Antibody design against a phage RecT-family recombinase

This site on a bacterial recombinase of the phage RecT family mixes nonpolar helical surface with charged side chains and loop backbone. An antibody Fv must cover the greasy parts without burying polar groups that have no partner.

Target sequence: MINDERTKNKFKELLGNKAAGFLTSLLNTTNGNKQLQEAEPQSVLKAGAIAATLDLPIDPNLGFAYVVPYKRKYKDNRGNWQEKNEAQFQLGYKGFIQLAIRTGQYKKN

Starting heavy chain (HC) and light chain (LC) variable domains: VH: QVQLVQSGAEVKKPGSSVKVSCKASGGTFSRYAISWVRQAPGQGLEWMGGILILFGLANYAQKFQGRVTITADESTSTAYMELSSLRSEDTAVYYCARDWRRYGPGFAIWGQGTMVTVSS VL: DIQMTQSPSTLSASVGDRVTITCRASRDINIGLAWYQQKPGKAPKLLIYLASILQSGVPSRFSGSGSGTEFTLTISSLQPDDFATYYCQQGIPPYPVTFGGGTKVEIK

Computed backbone of the complex, before any changes:
């Protein structure tokens, strides 16, 4: 899904020259976490798309944005509890600061 | 200057569906998210869902899951919200709003609102 | 979902008063909070985002503060144009966005 050419082009449209590095970070984060490897593929795409739309890197060492594993519980058609692995976007502390800095710089122009 | 212009007021019977349009002008459409927010008479604001336009990825508030569909047409710069199985409690003003994703969360640009009245 | 509790629900004030509206989040939302003003028959108007940043064109008598779970909107000297309903909001689509219940500011 993430390696699909149309999907890559959408990330390139948002990020330009940053797209390749961003997609590498997304794949590394996914491949480095067993729960994320098992996550619903569209949830990983959705989390990456949010981070890309905000133009925030997802390298966990930087503190801007995270793609985190999440186990969602639900009842199936027979009433039994099941679990589903998802990826979720989480805005980090430095992410909030970066967005605040951007608005100050841009709005004054 | 970006503007969001919504389709006109509608009167609907219970059990039917309504589809409200939101046309953007004056700016880039595909790089943003569009959300739909409703307000029943005398009540507060209620987020229904939104779409990341470029990716075509929509998400919905749990309350509306299964009844609401949000789509976008990049060629006409128009977003749509369709609400099915209408009930009298769905009588509300429906707004579309654009998020400031690169510059922080917050809906800086709103449509004028579309009144949807559901009555027998 | 994150719940937003706004207080008071209604307040009466006179022109020139200092007005304070409080919003509490059920979980830590950092500075990810926006404030809106709404007048009858009109769409909401963004006043403040990221807890404390004034939207372009908003008078400086409006200010926001707070982080984490507790936030305030302050109008330093209430003007006739400020009689309206105010809402707080958290969330970034596609994750659920939630609004506070609103605070109606009425003439005393």
């Amino acid at each position: 899904m993430i390696n699909d050419e149309r999907t890559k082009n959408k990330f390139k449209e948002l990020l330009g020259n940053k797209a390749a590095g961003f997609l590498t970070s997304l794949l590394n984060t996914t491949n480095g976490n067993k729960q994320l490897q098992e996550a619903e593929p569209q949830s990983v795409l959705k989390a990456g798309a949010i981070a890309a739309t905000l133009d925030l890197p997802i390298d966990p060492n930087l503190g801007f944005a995270y793609v985190v594993p999440y186990k969602r519980k639900y009842k199936d058609n027979r009433g039994n509890w099941q679990e589903k692995n998802e990826a979720q976007f989480q805005l980090g502390y430095k992410g909030f600061i970066q967005l605040a800095i951007r608005t100050g710089q841009y709005k004054k122009n | 200057q970006v503007q969001l212009v919504q389709s006109g007021a509608e009167v609907k019977k219970p059990g039917s569906s309504v589809k409200v349009s939101c046309k953007a002008s004056g700016g880039t459409f595909s790089r943003y998210a569009i959300s739909w927010v409703r307000q029943a008479p005398g009540q507060g604001l209620e987020w229904m869902g939104g779409i990341l336009i470029l990716f075509g990825l929509a998400n919905y508030a749990q309350k509306f899951q299964g009844r609401v569909t949000i789509t976008a047409d990049e060629s006409t710069s128009t977003a749509y919200m369709e609400l099915s199985s209408l009930r009298s409690e769905d009588t509300a003003v429906y707004y579309c709003a654009r998020d400031w994703r690169r510059y922080g969360p917050g809906f800086a640009i709103w449509g004028q609102g579309t009144m949807v009245t559901v009555s027998s | 979902d994150i719940q937003m509790t706004q207080s008071p629900s209604t307040l009466s004030a006179s022109v020139g008063d200092r007005v304070t509206i409080t919003c509490r989040a059920s979980r830590d939302i950092n500075i990810g909070l926006a404030w809106y003003q709404q007048k009858p028959g009109k769409a909401p108007k963004l006043l403040i985002y990221l807890a404390s940043i004034l939207q372009s064109g908003v008078p400086s008598r409006f200010s926001g503060s707070g982080s984490g779970t507790e936030f305030t909107l302050t109008i330093s000297s209430l003007q006739p144009d400020d009689f309206a309903t105010y809402y707080c909001q958290q969330g970034i689509p596609p994750y659920p966005v939630t609004f506070g219940g609103g605070t109606k500011v009425e003439i005393k």

Numbering is sequential along each chain, not by an antibody scheme. All structures and binding effects here are computed, not measured. Each design adds one mutation to the running best, which is initially the starting antibody.

The first design makes HC S30->R in CDR-H1, where serine has no steady target contact. Predicted binding is stronger, and this becomes the running best. The arginine packs against target E13 and forms a salt bridge with it, and HC R31 gains one too. Added positive charge around that glutamate probably explains the gain.

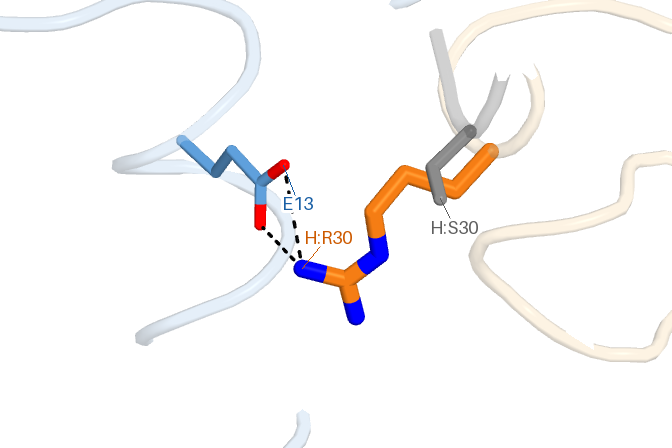
HC S30->R beside target E13, with the old side chain gray, the new one orange and the target blue. These views use one predicted model apiece and draw its polar contacts as dashes; some don't hold up in repeat predictions, and the text doesn't count them.

HC F55->L changes a CDR-H2 ring that rests against target K10, F11, L14 and A49. Predicted binding is far weaker, and no reliable pose emerges. Leucine is still hydrophobic, but is probably too small to fill the same space.

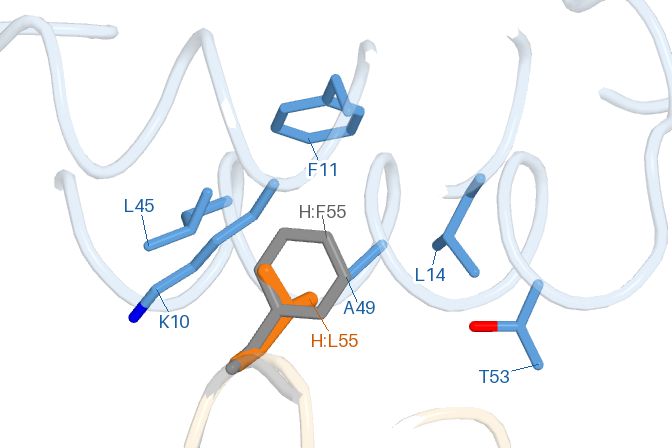
HC F55->L laid onto the earlier pose, near target K10, F11, L14 and A49.

HC F55->M replaces the same ring with a flexible nonpolar chain. The result is far weaker predicted binding, with the antibody's placement uncertain. This suggests that the patch needs phenylalanine's bulk and flat shape as well as its greasiness.

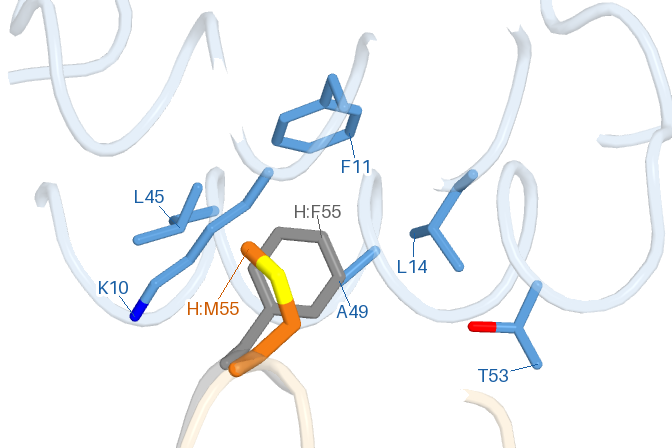
HC F55->M near target K10, F11, L14 and A49.

LC Y95->F removes the hydroxyl from a CDR-L3 tyrosine that touches target I50, Q88 and F89 and hydrogen-bonds to the F89 backbone. Predicted binding is about the same, so the mutation is not kept. Phenylalanine retains only target I50, while HC N59 gains a hydrogen bond to target K46, which may compensate.

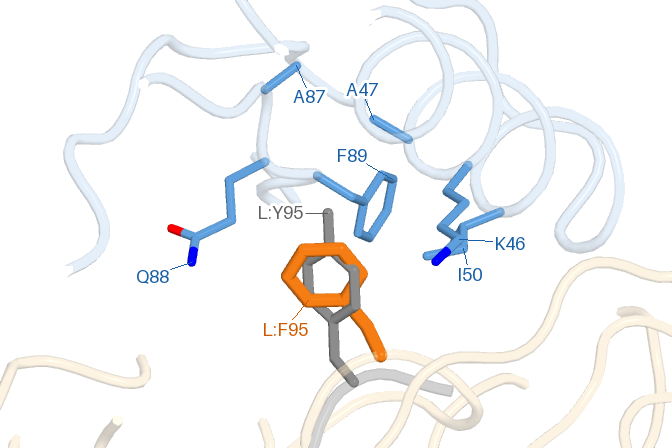
LC Y95->F near target K46, I50, Q88 and F89.

HC R101->V shortens a CDR-H3 residue that grazes target L14 and T53. There is little change in predicted binding, and arginine stays. Valine meets target L54, perhaps trading one modest contact for another.

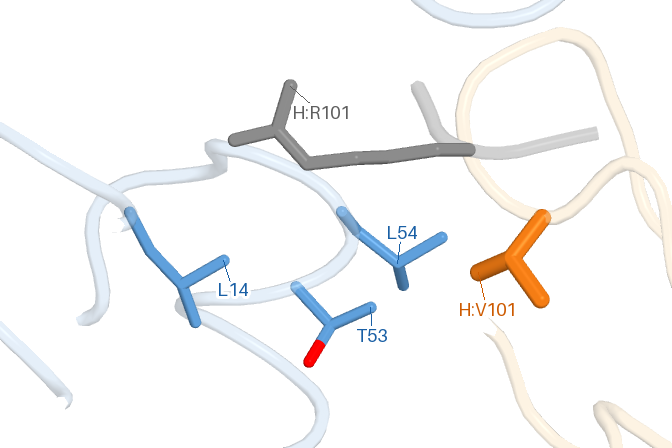
HC R101->V near target L14, T53 and L54.

HC L52->I moves the branch point of a CDR-H2 side chain lying against target A49. Predicted binding holds level, and leucine stays. Isoleucine only brushes target K46, A49 and I50, so the exact fit here seems forgiving.

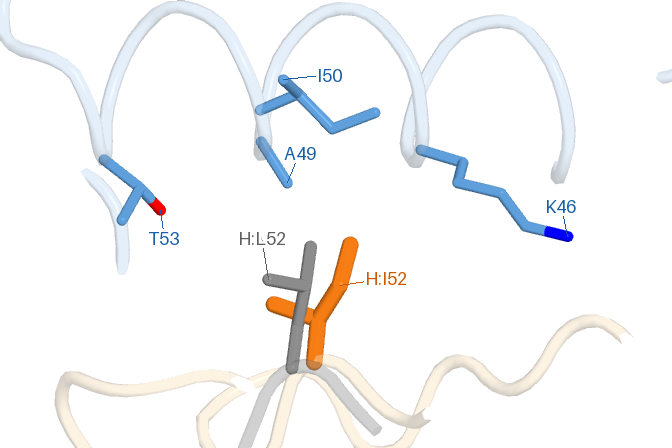
HC L52->I near target K46, A49 and I50.

LC L50->Q puts an amide in CDR-L2 where leucine contacts target L99 and A100. Predicted binding weakens. Glutamine lies against target F96 instead, and probably covers this nonpolar stretch of helix less well.

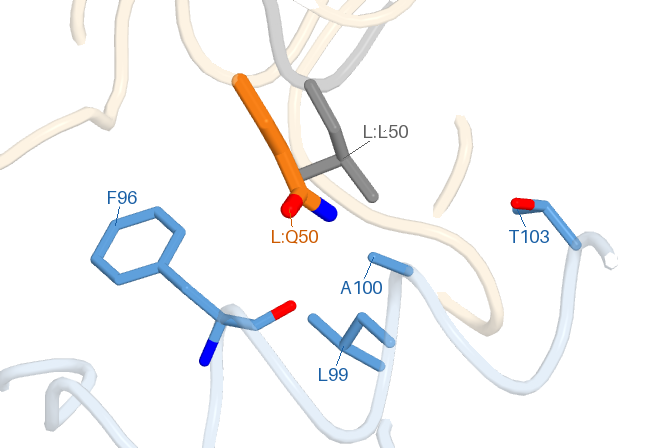
LC L50->Q near target F96, L99 and A100.

LC L54->F enlarges a CDR-L2 residue with no consistent target contact. With predicted binding essentially unchanged, it is set aside. Its backbone hydrogen-bonds to target K107, but the ring itself finds no partner, which may be why it adds nothing.

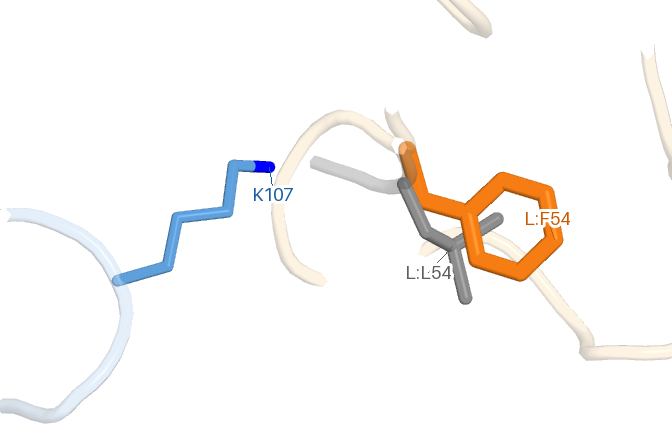
LC L54->F near target K107.

HC Y103->L replaces a CDR-H3 tyrosine that leans on target R102 and T103. Predicted binding strengthens, and the mutation joins the running best. Leucine keeps both contacts and adds target Y106, K107 and K108. The backbones of HC G104 and G106 now hydrogen-bond to target K108, and HC A108 packs against it, though LC I53 leaves target A100. The smaller side chain plausibly lets the two loops settle together.

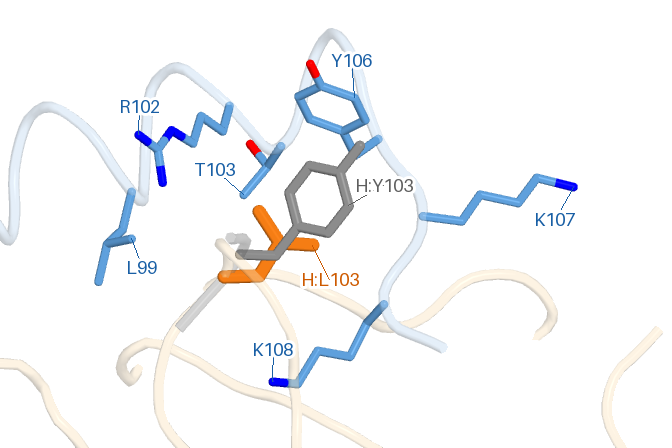
HC Y103->L near target R102, T103, Y106, K107 and K108.

HC F55->Q introduces a polar side chain where the ring now contacts target K10, F11, L14, L45 and A49. Binding is predicted to be far weaker, with no dependable pose. Glutamine offers neither the shape nor the nonpolar surface that this patch appears to need.

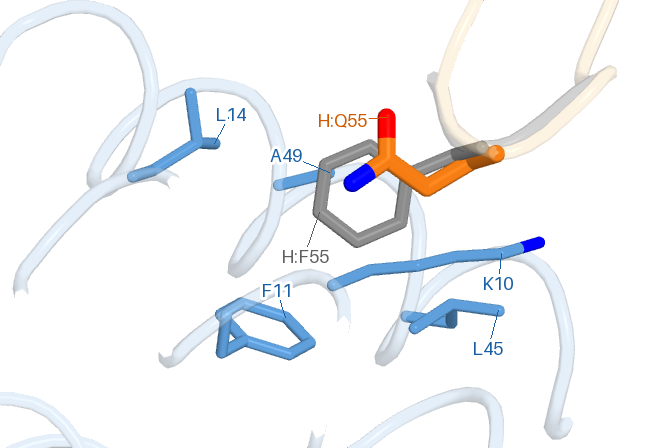
HC F55->Q laid onto the earlier pose, near target K10, F11, L14, L45 and A49.

HC Y32->F takes the hydroxyl off a CDR-H1 residue that skims target N109. Predicted binding hardly moves, and tyrosine stays. Phenylalanine makes no lasting contact, suggesting that the original one matters little.

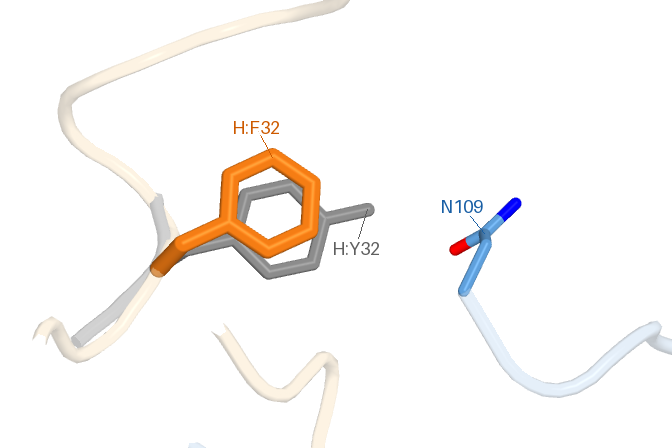
HC Y32->F near target N109.

LC P93->R replaces a CDR-L3 proline in faint contact with target I50. Stronger predicted binding makes this the running best. Arginine only grazes target F89, so its own contacts do not explain the gain. Elsewhere, HC W100 settles against target I50 and T53, and HC L54 against target E13, while LC P94 loses target K46 and LC Y95 loses target Q88. Removing the proline may let the antibody seat differently.

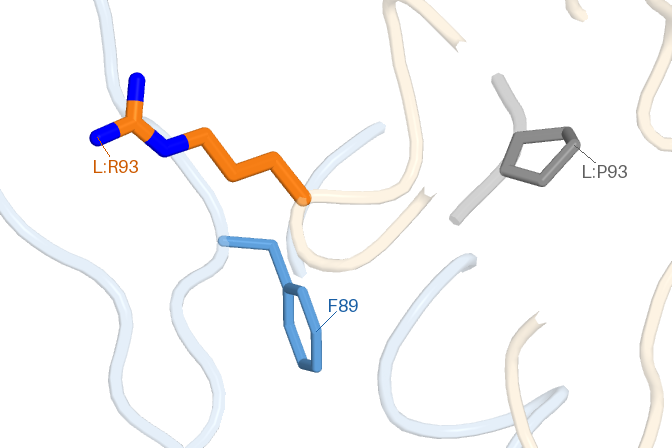
LC P93->R near target F89, with the old binder laid onto the new pose.

HC L57->N alters a CDR-H2 leucine that lies across target Q42, L45 and K46. Predicted binding becomes far weaker. Asparagine holds only target K46, HC L103 and G104 lose contacts with the target's K107–K108 segment, and HC R102 approaches the like-charged target R102. Losing nonpolar cover here seems to unsettle the wider interface.

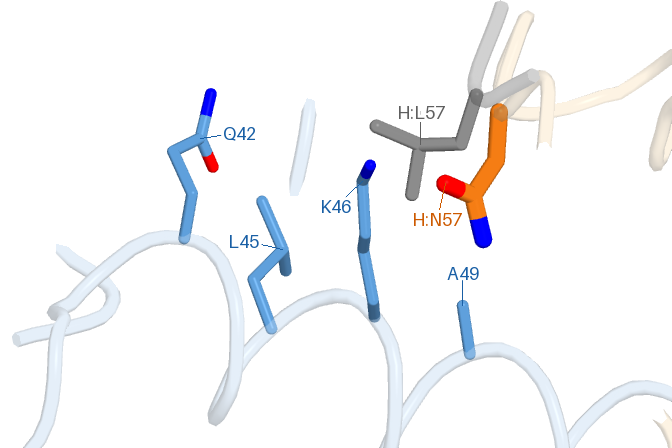
HC L57->N near target Q42, L45 and K46.

HC A58->K adds a positive charge in CDR-H2, where alanine lightly touches target K46. This design has weaker predicted binding. The lysine's backbone hydrogen-bonds to target K46, but HC L54, R102 and L103 lose contacts with target E13, Y106 and K107, respectively. Those losses may outweigh the gains.

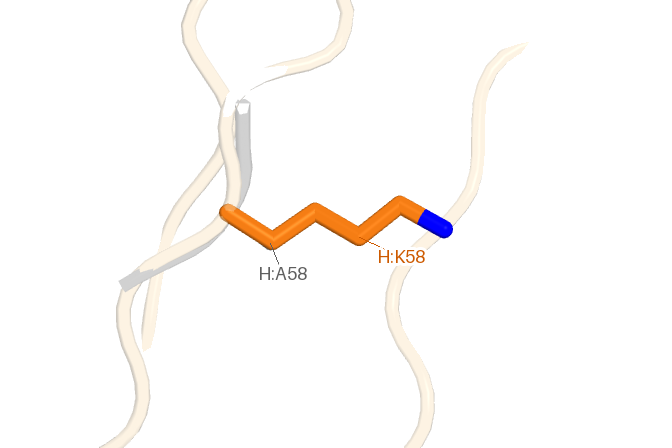
Close-up of HC A58->K.

LC P94->E puts an acid in place of a CDR-L3 proline packed against target I50 and F89. Predicted binding is weaker. Glutamate hydrogen-bonds to target Q90, and LC R93 gains contacts with target L91 and F96. These apparently do not repay the lost proline packing and the loss of CDR-H3 contacts with target T53, Y106 and K107.

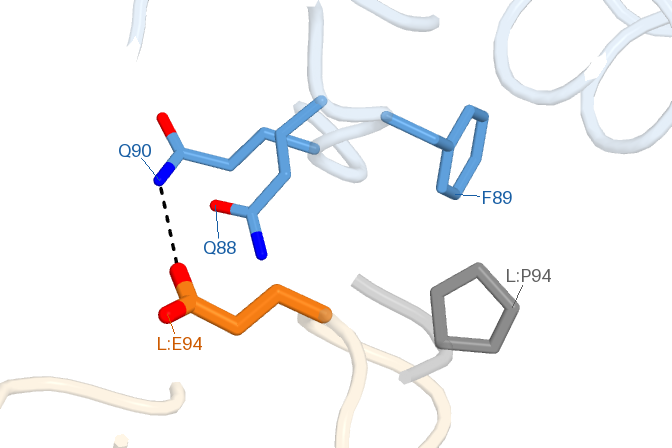
LC P94->E near target Q88, F89 and Q90, with the old binder laid onto the new pose.

LC I29->A trims a CDR-L1 residue that just reaches target F96. Predicted binding is similar, and isoleucine stays. Alanine makes the same glancing contact, so the extra bulk probably contributes little.

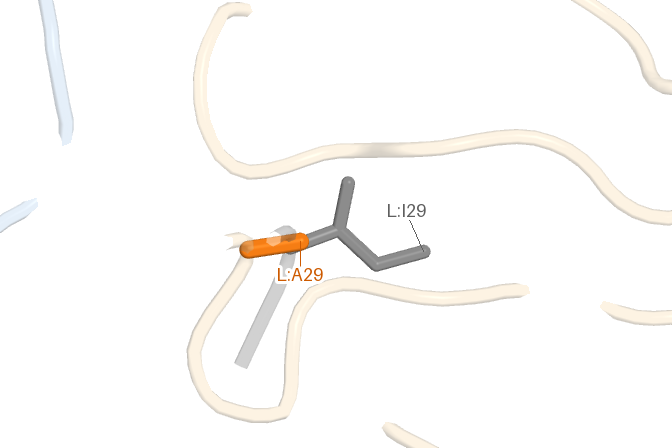
Close-up of LC I29->A.

LC I31->F places a ring in CDR-L1 where isoleucine sits against target F96. No clear change in predicted binding follows, and the mutation is not kept. Phenylalanine reaches both target Y93 and F96, suggesting room for a larger residue but no need for one.

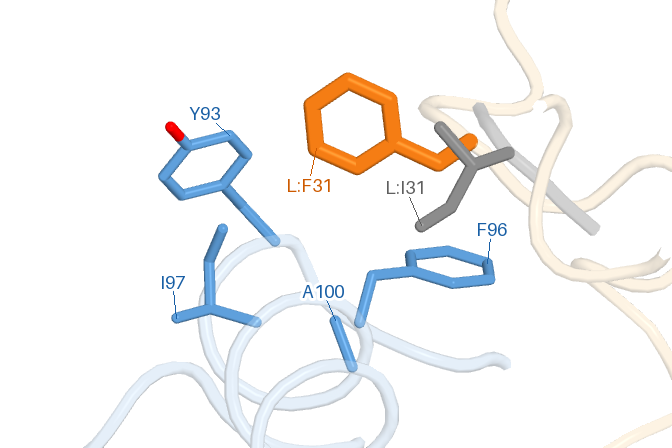
LC I31->F near target Y93 and F96.

The best design overall carries HC S30->R, HC Y103->L and LC P93->R. Its predicted binding is far stronger than that of the starting antibody, and its interface is modelled with confidence.

Final sequences: VH: QVQLVQSGAEVKKPGSSVKVSCKASGGTFRRYAISWVRQAPGQGLEWMGGILILFGLANYAQKFQGRVTITADESTSTAYMELSSLRSEDTAVYYCARDWRRLGPGFAIWGQGTMVTVSS VL: DIQMTQSPSTLSASVGDRVTITCRASRDINIGLAWYQQKPGKAPKLLIYLASILQSGVPSRFSGSGSGTEFTLTISSLQPDDFATYYCQQGIRPYPVTFGGGTKVEIK

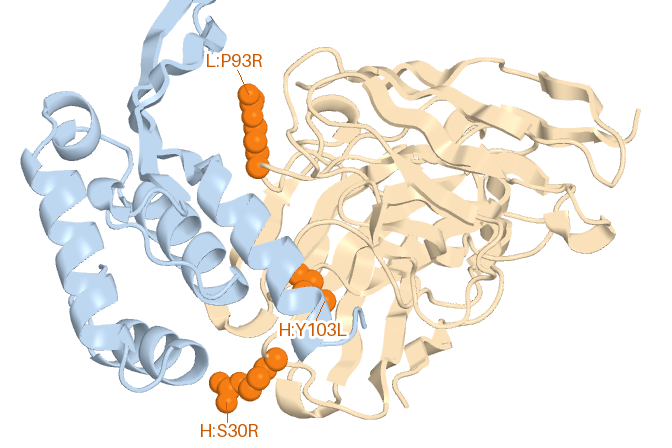
The final complex, with the target pale blue, the antibody pale orange and the mutated side chains as orange spheres.

The predictions favor hydrophobic anchors in CDR-H2: phenylalanine at HC 55 against target K10, F11, L14 and A49, and leucine at HC 57 across target Q42, L45 and K46. They also favor nonpolar cover from LC L50 over target L99 and A100, and from LC P94 over target I50 and F89. Around these, they prefer arginines at HC 30 and 31 paired with target E13, and leucine over tyrosine at HC 103, with the CDR-H3 backbone engaging target K108. Arginine is preferred to proline at LC 93, probably for an indirect reason.

Conservative swaps at HC 32, HC 52 and LC 95, and size changes at LC 29 and 31, leave predicted binding about level. The changes to avoid are replacing the HC F55 ring, even with leucine or methionine, adding lysine at HC 58, and putting polar side chains on the nonpolar contacts at HC 57, LC 50 and LC 94.